Editing a minibinder against small ribosomal subunit protein bS6

The target is small ribosomal subunit protein bS6 from Cyanobacteriota: MTTAYETMYILRPDIGEELTEQAIGKYQALLQEQGAENLEIQHRGKRRLAYEIRRFREGVYIQMNYHAAGKAVEVVERAMRISDEVIRYMTLKDPVVAAEAVAE

The starting minibinder is: MLKEIIEALKEIAKEFNEEPSKELQREFQYYGNMYEDYIENHILSEEELKMVDIADKEFLKMIFKMLDWIDSQ

Modelled complex:
Amino acid sequence: MTTAYETMYILRPDIGEELTEQAIGKYQALLQEQGAENLEIQHRGKRRLAYEIRRFREGVYIQMNYHAAGKAVEVVERAMRISDEVIRYMTLKDPVVAAEAVAE
Amino acid sequence: MLKEIIEALKEIAKEFNEEPSKELQREFQYYGNMYEDYIENHILSEEELKMVDIADKEFLKMIFKMLDWIDSQ
């Protein structure tokens, strides 16, 4: 049984496009290795942060939507937590269910 | 002091959810900068660490919601 998750994360803006793409690919591969299904990745762009984080005024916003067991979330979040390039991350459980309830 | 900053951000987030505006976005930025500055420059108590663990998640949600709102304008 799998659950819908939405992992949102922000990459530091100063690592360049190549390293940014490598980071995105790293977290995509981690989820795929953990058996994530229906993985969709949105590059939301380099945007101003709502407030400064670690002295950065901008960040690269990435959104991943996928279905997986909870272990996949633990693996990807641990990788993000120890990384240098991810300045913030979070995962929402069952975001589609909440959105459908409001939209119906 | 940390409690006051968190409460201000929560109230701004509540108002933004009811009626989004650039004014509320700027207010969120102002108190958000205070929030991060406090955390970076203070040794947090065990109680404050628990508050920050919860608050970081709530405020990151609002950051993404504000991004969605900007994209819809």

All structures and outcomes here are computed predictions, and none has been checked by experiment.

Does Asn33Asp/Asp71Glu leave predicted binding unchanged? Binder residues Asn33 and Asp71 lie in helices 2 and 3, and neither has assignable contacts because the starting design cannot be placed reliably on the target. No, predicted binding goes down. The variant adds a negative charge and lengthens an acidic side chain, but its placement is also uncertain, and neither edit can be singled out. The starting sequence remains the working design.

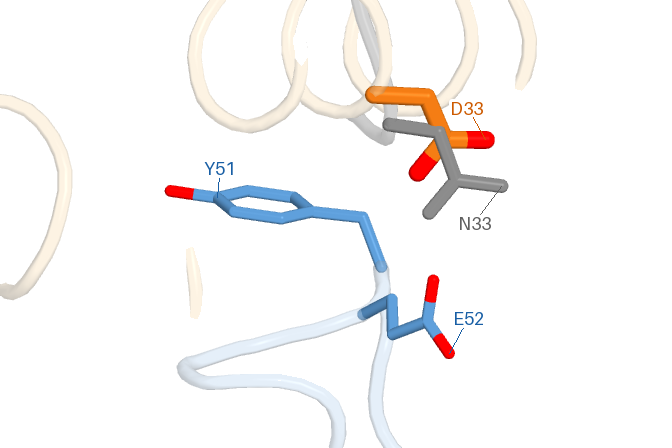
Asn33Asp is shown with the old side chain in gray, the new one in orange, and target residues Tyr51 and Glu52 in blue. In every panel, a dashed line is a polar contact in that particular model; a bond that most other predictions lack is treated as absent in the text.

Does Asp71Tyr, which trades that small helix 3 acid for an aromatic ring, represent an improvement in modelled binding? No, it is a regression, and the edit is dropped. No dependable binding mode emerges, so there are no contacts to explain the loss.

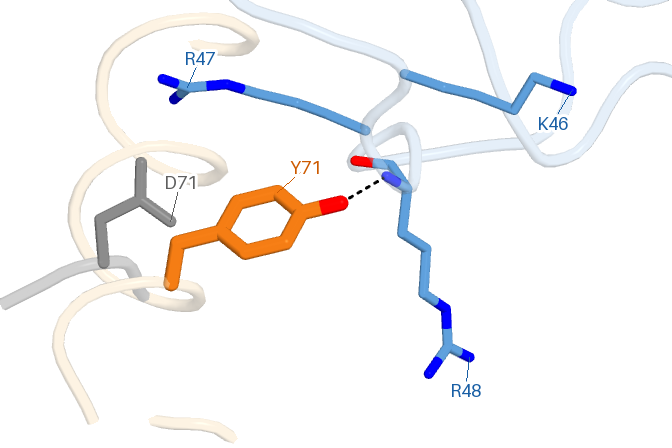
Asp71Tyr is shown with target residues Lys46, Arg47 and Arg48, with the old binder laid onto the new pose.

Is it true that Gln25Met, replacing a polar amide in helix 2 with a hydrophobic side chain, would impair recognition of the target? Not true; predicted recognition stays about steady. The binder's position remains unresolved, and the working design is unchanged.

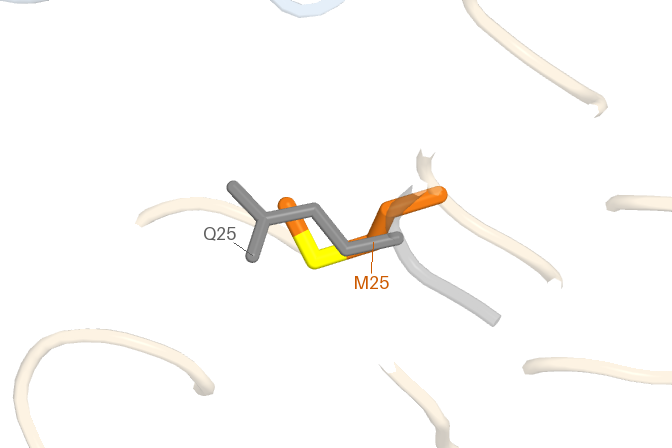
Gln25Met is shown with no target residue close enough to draw.

Does Asn33Tyr, putting a bulky ring in place of the small helix 2 amide, leave binding unchanged? No, computed binding goes down, and Asn33 stays. Without a trustworthy arrangement of the two chains, the cause is unclear.

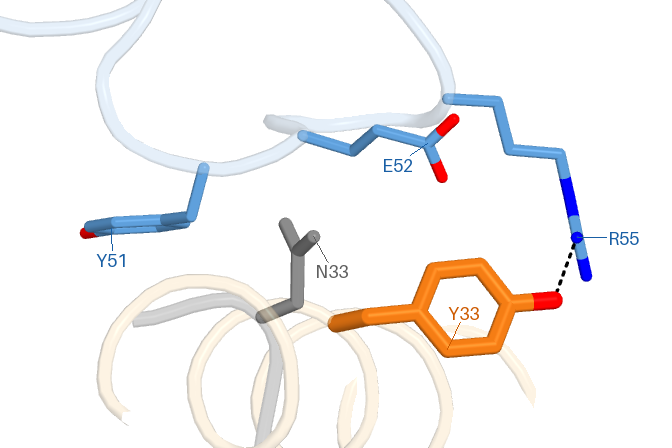
Asn33Tyr is shown with target residues Tyr51, Glu52 and Arg55.

Does the more flexible Asn33Met improve binding? No, it too is a predicted regression, with no reliable placement, and is set aside. Tyrosine and methionine each fare worse here, as does the variant containing aspartate, which suggests a preference for a small, neutral, polar side chain.

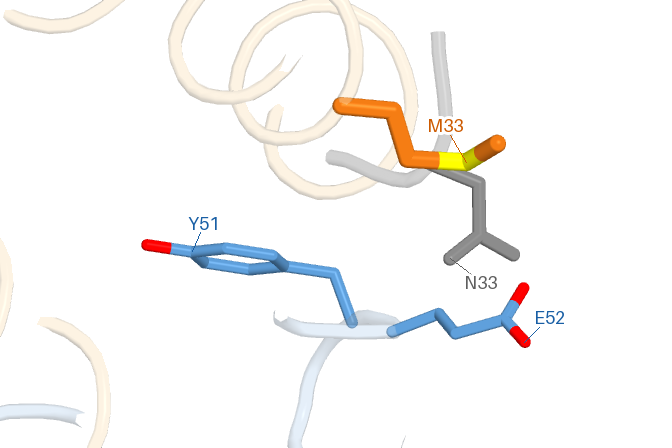
Asn33Met is shown with target residues Tyr51 and Glu52.

Would Gln25Met/Lys61Leu, which pairs the earlier methionine with the removal of a positive charge from helix 3, impair recognition? No, recognition is predicted to improve, and the binder now takes a well-defined position. Leu61 rests against target Met90, while Met25 makes no consistent contact. Since Gln25Met alone changes little, Lys61Leu probably drives the gain, as leucine suits a hydrophobic neighbor better than lysine does. Both edits enter the working design.

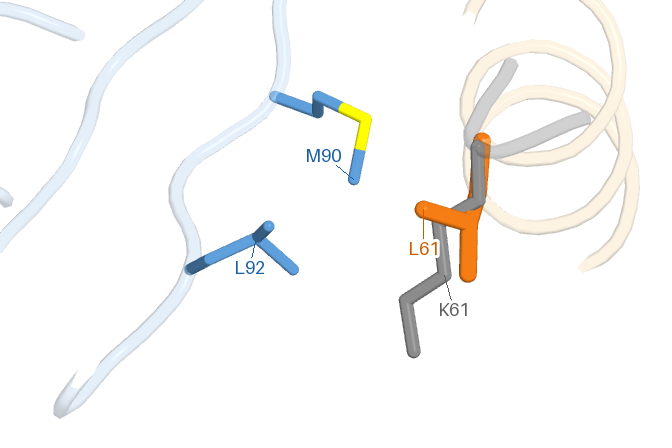
Lys61Leu is shown with target residues Met90 and Leu92.

Binder Phe59, in helix 3, lies against target Tyr51. Does Phe59Asn leave binding unchanged? No, predicted binding goes up, and the edit is carried forward. Asn59 still touches the tyrosine and adds a hydrogen bond to it, although binder Ile63 loses contact with target Ala50. Tyrosine offers a hydroxyl as well as a ring, and giving it a polar partner may be worth more here than aromatic bulk.

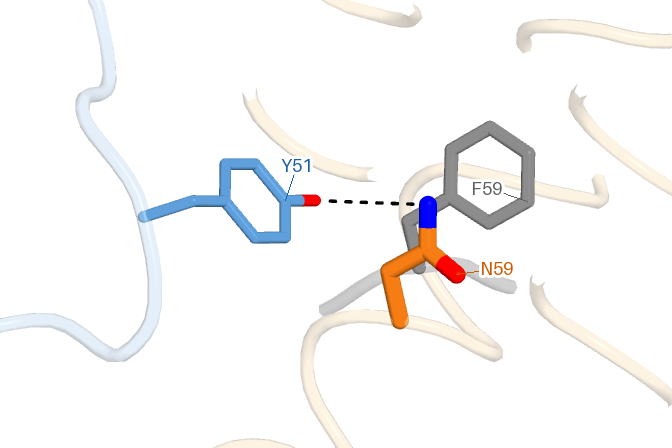
Phe59Asn is shown with target residue Tyr51.

Binder His42 sits in a loop and has no persistent contact with the target. Is His42Asn an improvement? No, it is a large regression in modelled binding, and His42 is retained. The variant no longer docks reliably. Interface contacts do not explain this; the histidine may help shape the loop between helices 2 and 3.

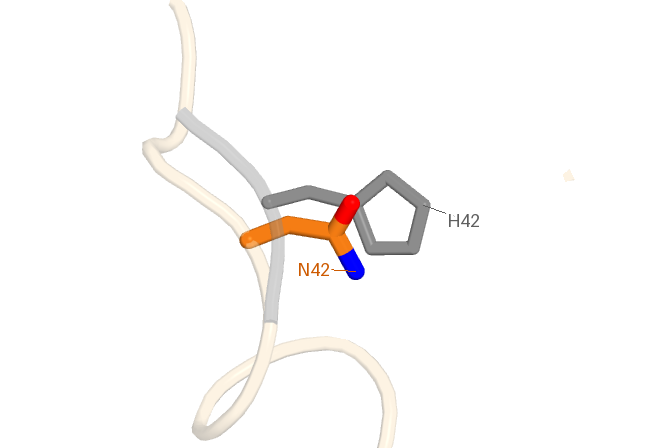
His42Asn is shown with the variant laid onto the earlier design's pose and no target residue close enough to draw.

In binder helix 2, Glu36 touches target Tyr51 and forms a salt bridge with target Arg88, while Glu40 pairs with target Arg55. Is it true that Glu36Gly/Glu40Arg would impair recognition? True, predicted recognition is severely impaired, and the pair is rejected. The binding mode becomes uncertain. Glycine removes a charge partner and tends to destabilize helices, while arginine puts a positive charge near another. Either edit could account for the loss.

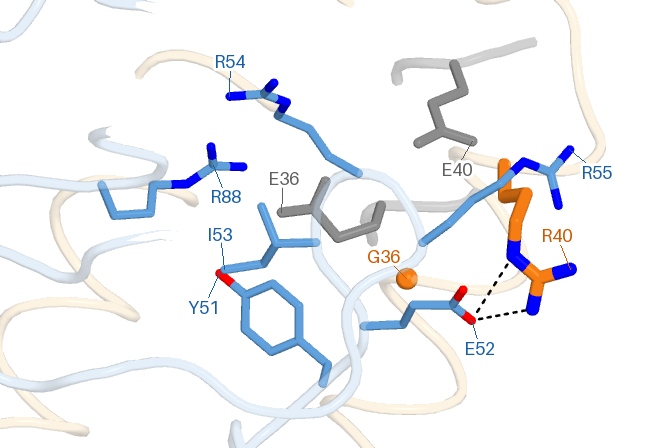
Glu36Gly/Glu40Arg is shown with target residues including Tyr51, Arg55 and Arg88.

Binder Phe64, in helix 3, nestles against target Met8, Ile10 and Tyr61. Does Glu36Asp/Phe64Leu, which also shortens the acid paired with target Arg88, leave binding unchanged? No, computed binding falls sharply, and neither edit is kept. No dependable complex is found. Both edits look conservative, but aspartate may not reach the arginine, and leucine may cover the hydrophobic patch less fully. Their effects cannot be separated.

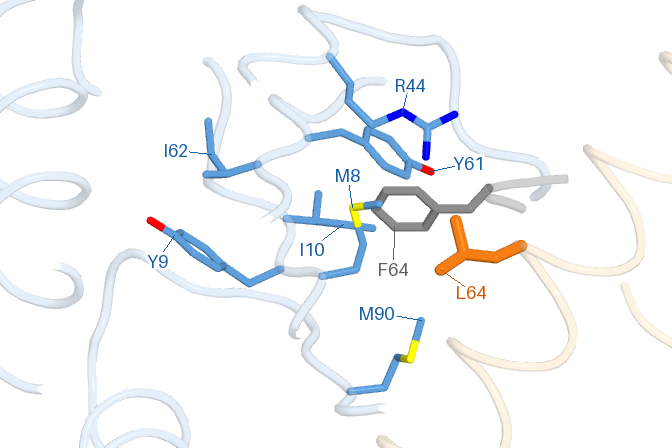
Phe64Leu is shown with target residues including Met8, Ile10 and Tyr61.

Binder Phe28, in helix 2, covers target Ala50 and Tyr51. Does Phe28Asp represent an improvement? No, it is a large predicted regression and is discarded. The binder loses its defined position, plausibly because a short, charged side chain cannot replace a broad ring against this largely nonpolar surface.

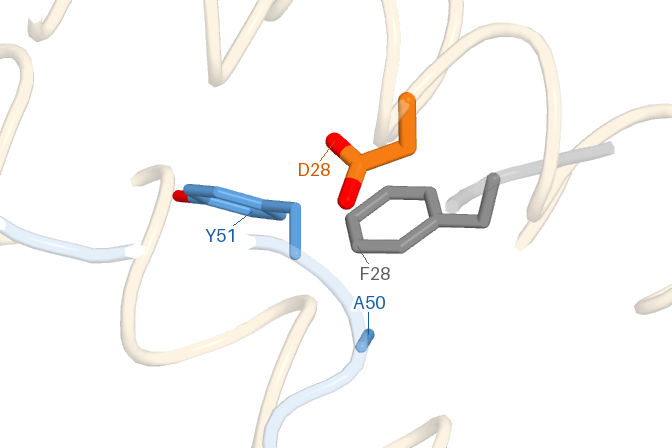
Phe28Asp is shown with target residues Ala50 and Tyr51.

Binder Asp68, in helix 3, forms a salt bridge with target Arg44. Would Asp68Gln impair recognition? Yes, modelled recognition is greatly impaired, so Asp68 stays. The variant cannot be placed with confidence. Glutamine can form hydrogen bonds but is neutral and longer, suggesting that polarity alone is no substitute for the short acid.

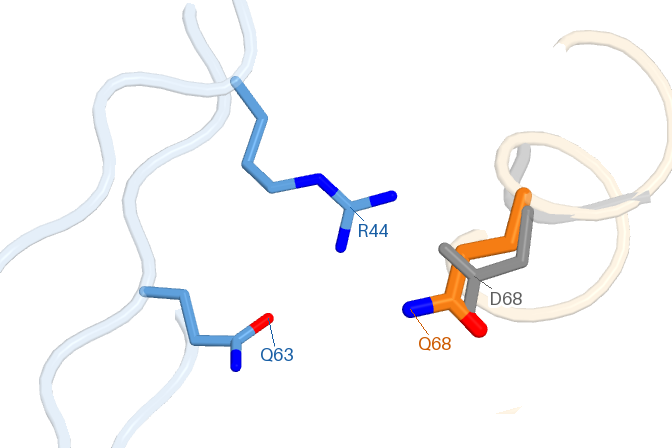
Asp68Gln is shown with target residues Arg44 and Gln63, with the variant laid onto the earlier design's pose.

Does Phe28Met, which keeps a hydrophobic side chain where the ring meets target Ala50 and Tyr51, leave binding unchanged? No, predicted binding drops steeply, and Phe28 is again retained. Docking becomes unreliable, as it does with aspartate. Together, the two variants suggest that the size and flat, rigid shape of the ring matter, beyond its hydrophobicity.

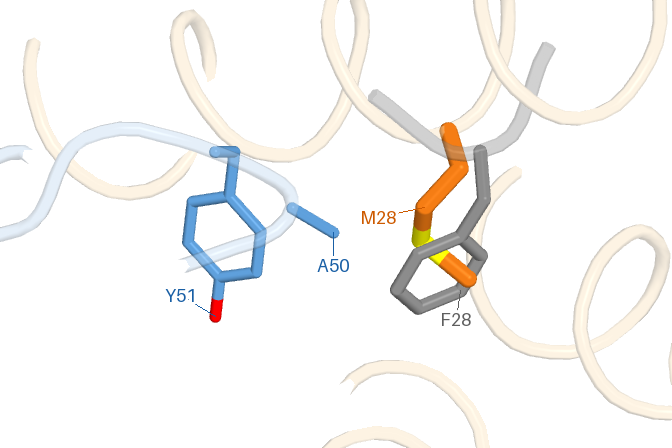
Phe28Met is shown with target residues Ala50 and Tyr51.

Binder Ile63, in helix 3, contacts target Tyr51 and Tyr61. Is Ile63Met an improvement? Yes, it is a large improvement in predicted binding and joins the working design. Met63 gives up Tyr61 and lies along Ala50, Tyr51 and Ile53 of the target loop. Elsewhere, binder Tyr35 gains contact with target Tyr51, binder Leu61 with target Met8, and binder Phe64 with target Ile62. The longer, unbranched methionine probably follows the loop more closely and lets both helices settle better.

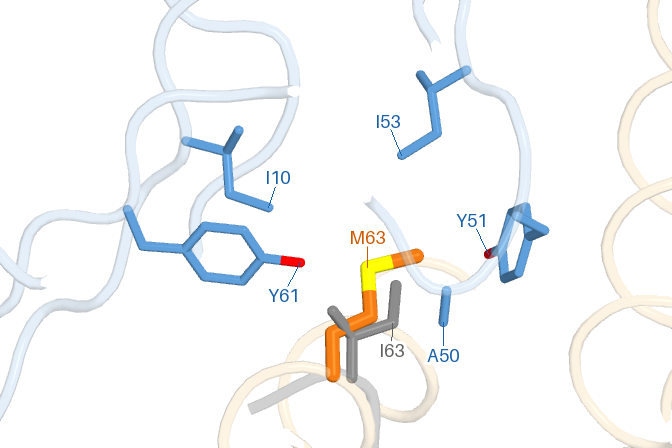
Ile63Met is shown with target residues Ile10, Ala50, Tyr51, Ile53 and Tyr61.

Binder Leu61 now touches target Met8 and Val102, while Met63 holds the target loop. Is it true that Leu61Glu/Met63Ile would impair recognition? True, computed recognition is far poorer, and the working design stands. Glu61 lies against target Met90, and Ile63 meets target Ala50, Tyr51 and Tyr61 but not Ile53. Binder Tyr35 and Asp56 lose their packing against target Tyr51 and Arg88, respectively. Undoing the favorable methionine likely contributes, and a charge beside a hydrophobic surface may add to the cost.

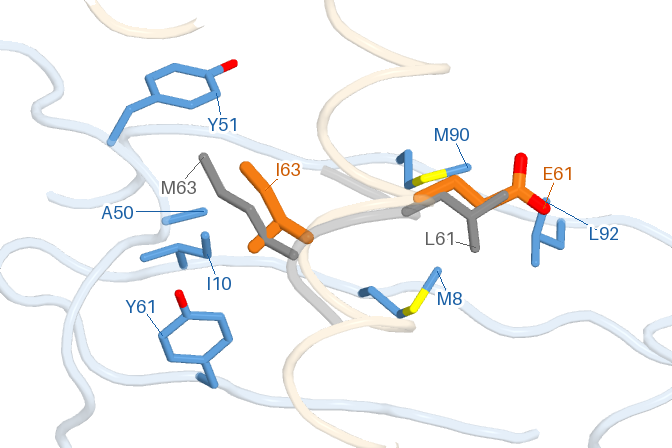
Leu61Glu/Met63Ile is shown with target residues including Met8, Ala50, Tyr51, Tyr61 and Met90.

In binder helix 3, Lys57 leans on target Met90, and Asp71 forms salt bridges with target Arg44 and Arg47. Does Lys57Trp/Asp71Gln leave binding unchanged? No, predicted binding goes far down, and both edits are dropped. The complex is no longer well defined. Tryptophan may be too bulky, and glutamine lacks the charge to pair with the arginines, but neither is isolated as the cause.

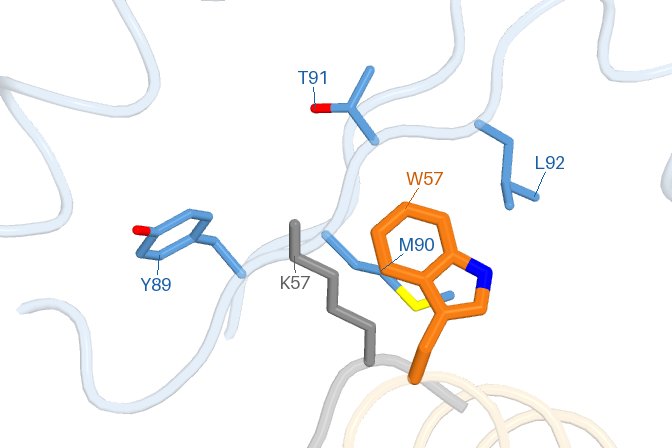
Lys57Trp is shown with target residues Tyr89, Met90, Thr91 and Leu92.

Binder Glu36 now touches target Tyr51 and Ile53 while pairing with target Arg88, and Ile70, in binder helix 3, only grazes target Arg47. Does Glu36Leu/Ile70Gln represent an improvement? No, it is a large predicted regression and is not adopted. Leu36 keeps only the Tyr51 contact, and binder Asp56 also loses its packing and salt bridge with Arg88. Gln70 gains a hydrogen bond to Arg47, and binder Leu61 picks up target Met90 and Leu92. Losing the acidic partners of Arg88 probably outweighs these gains. That fits the other variants lacking Glu36, although position 36 is never edited alone.

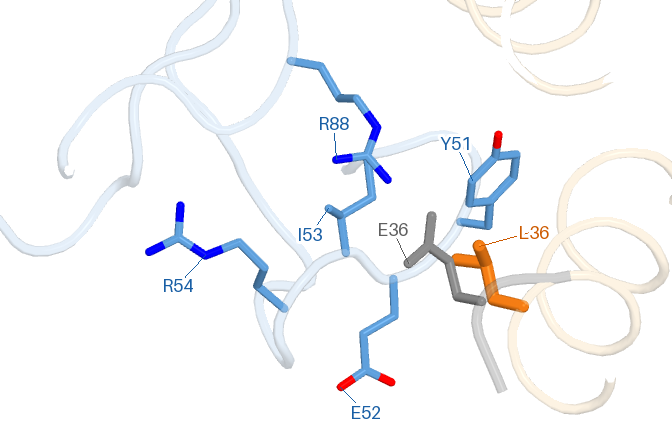
Glu36Leu is shown with target residues including Tyr51, Ile53 and Arg88.

The best design overall carries Gln25Met/Phe59Asn/Lys61Leu/Ile63Met, has a confidently modelled interface, and is predicted to bind far better than the start: MLKEIIEALKEIAKEFNEEPSKELMREFQYYGNMYEDYIENHILSEEELKMVDIADKENLLMMFKMLDWIDSQ

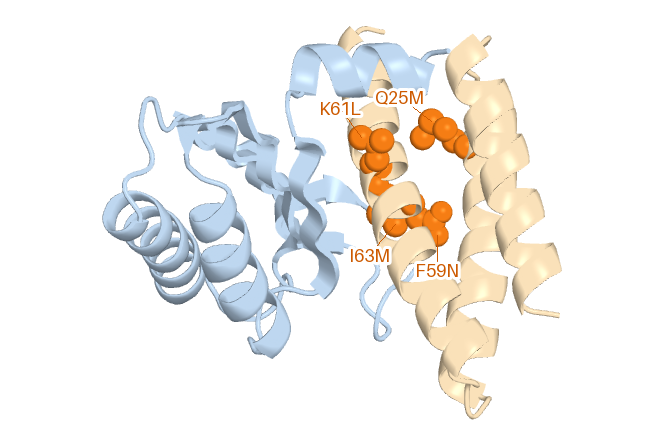
The whole final complex is shown with the target in pale blue, the binder in pale orange, and side chains that differ from the start as orange spheres.

The predictions favor a binder that surrounds target Tyr51 and its loop using helices 2 and 3. That means an aromatic ring at binder position 28, a small hydrogen-bonding amide at 59 and a flexible methionine at 63. Binder Tyr35 adds packing, and Asn33 forms a hydrogen bond to the backbone of target Glu52. On the target's strands, the patch including Met8, Ile10, Tyr61 and Met90 is best matched by hydrophobic side chains, supplied by binder Leu60, Leu61 and Phe64.

Around this core, the predictions favor acids facing the target's arginines: binder Glu36 and Asp56 for Arg88, Glu40 for Arg55, Asp68 for Arg44, and Asp71 for both Arg44 and Arg47. The clearest evidence is for Asp68, with the others supported mainly by paired edits or modelled contacts. The changes to avoid in the binder are neutralizing or reversing these acids, placing a charge at 61, replacing the ring at 28 and enlarging Asn33. Even binder His42, with no steady target contact, appears best left alone.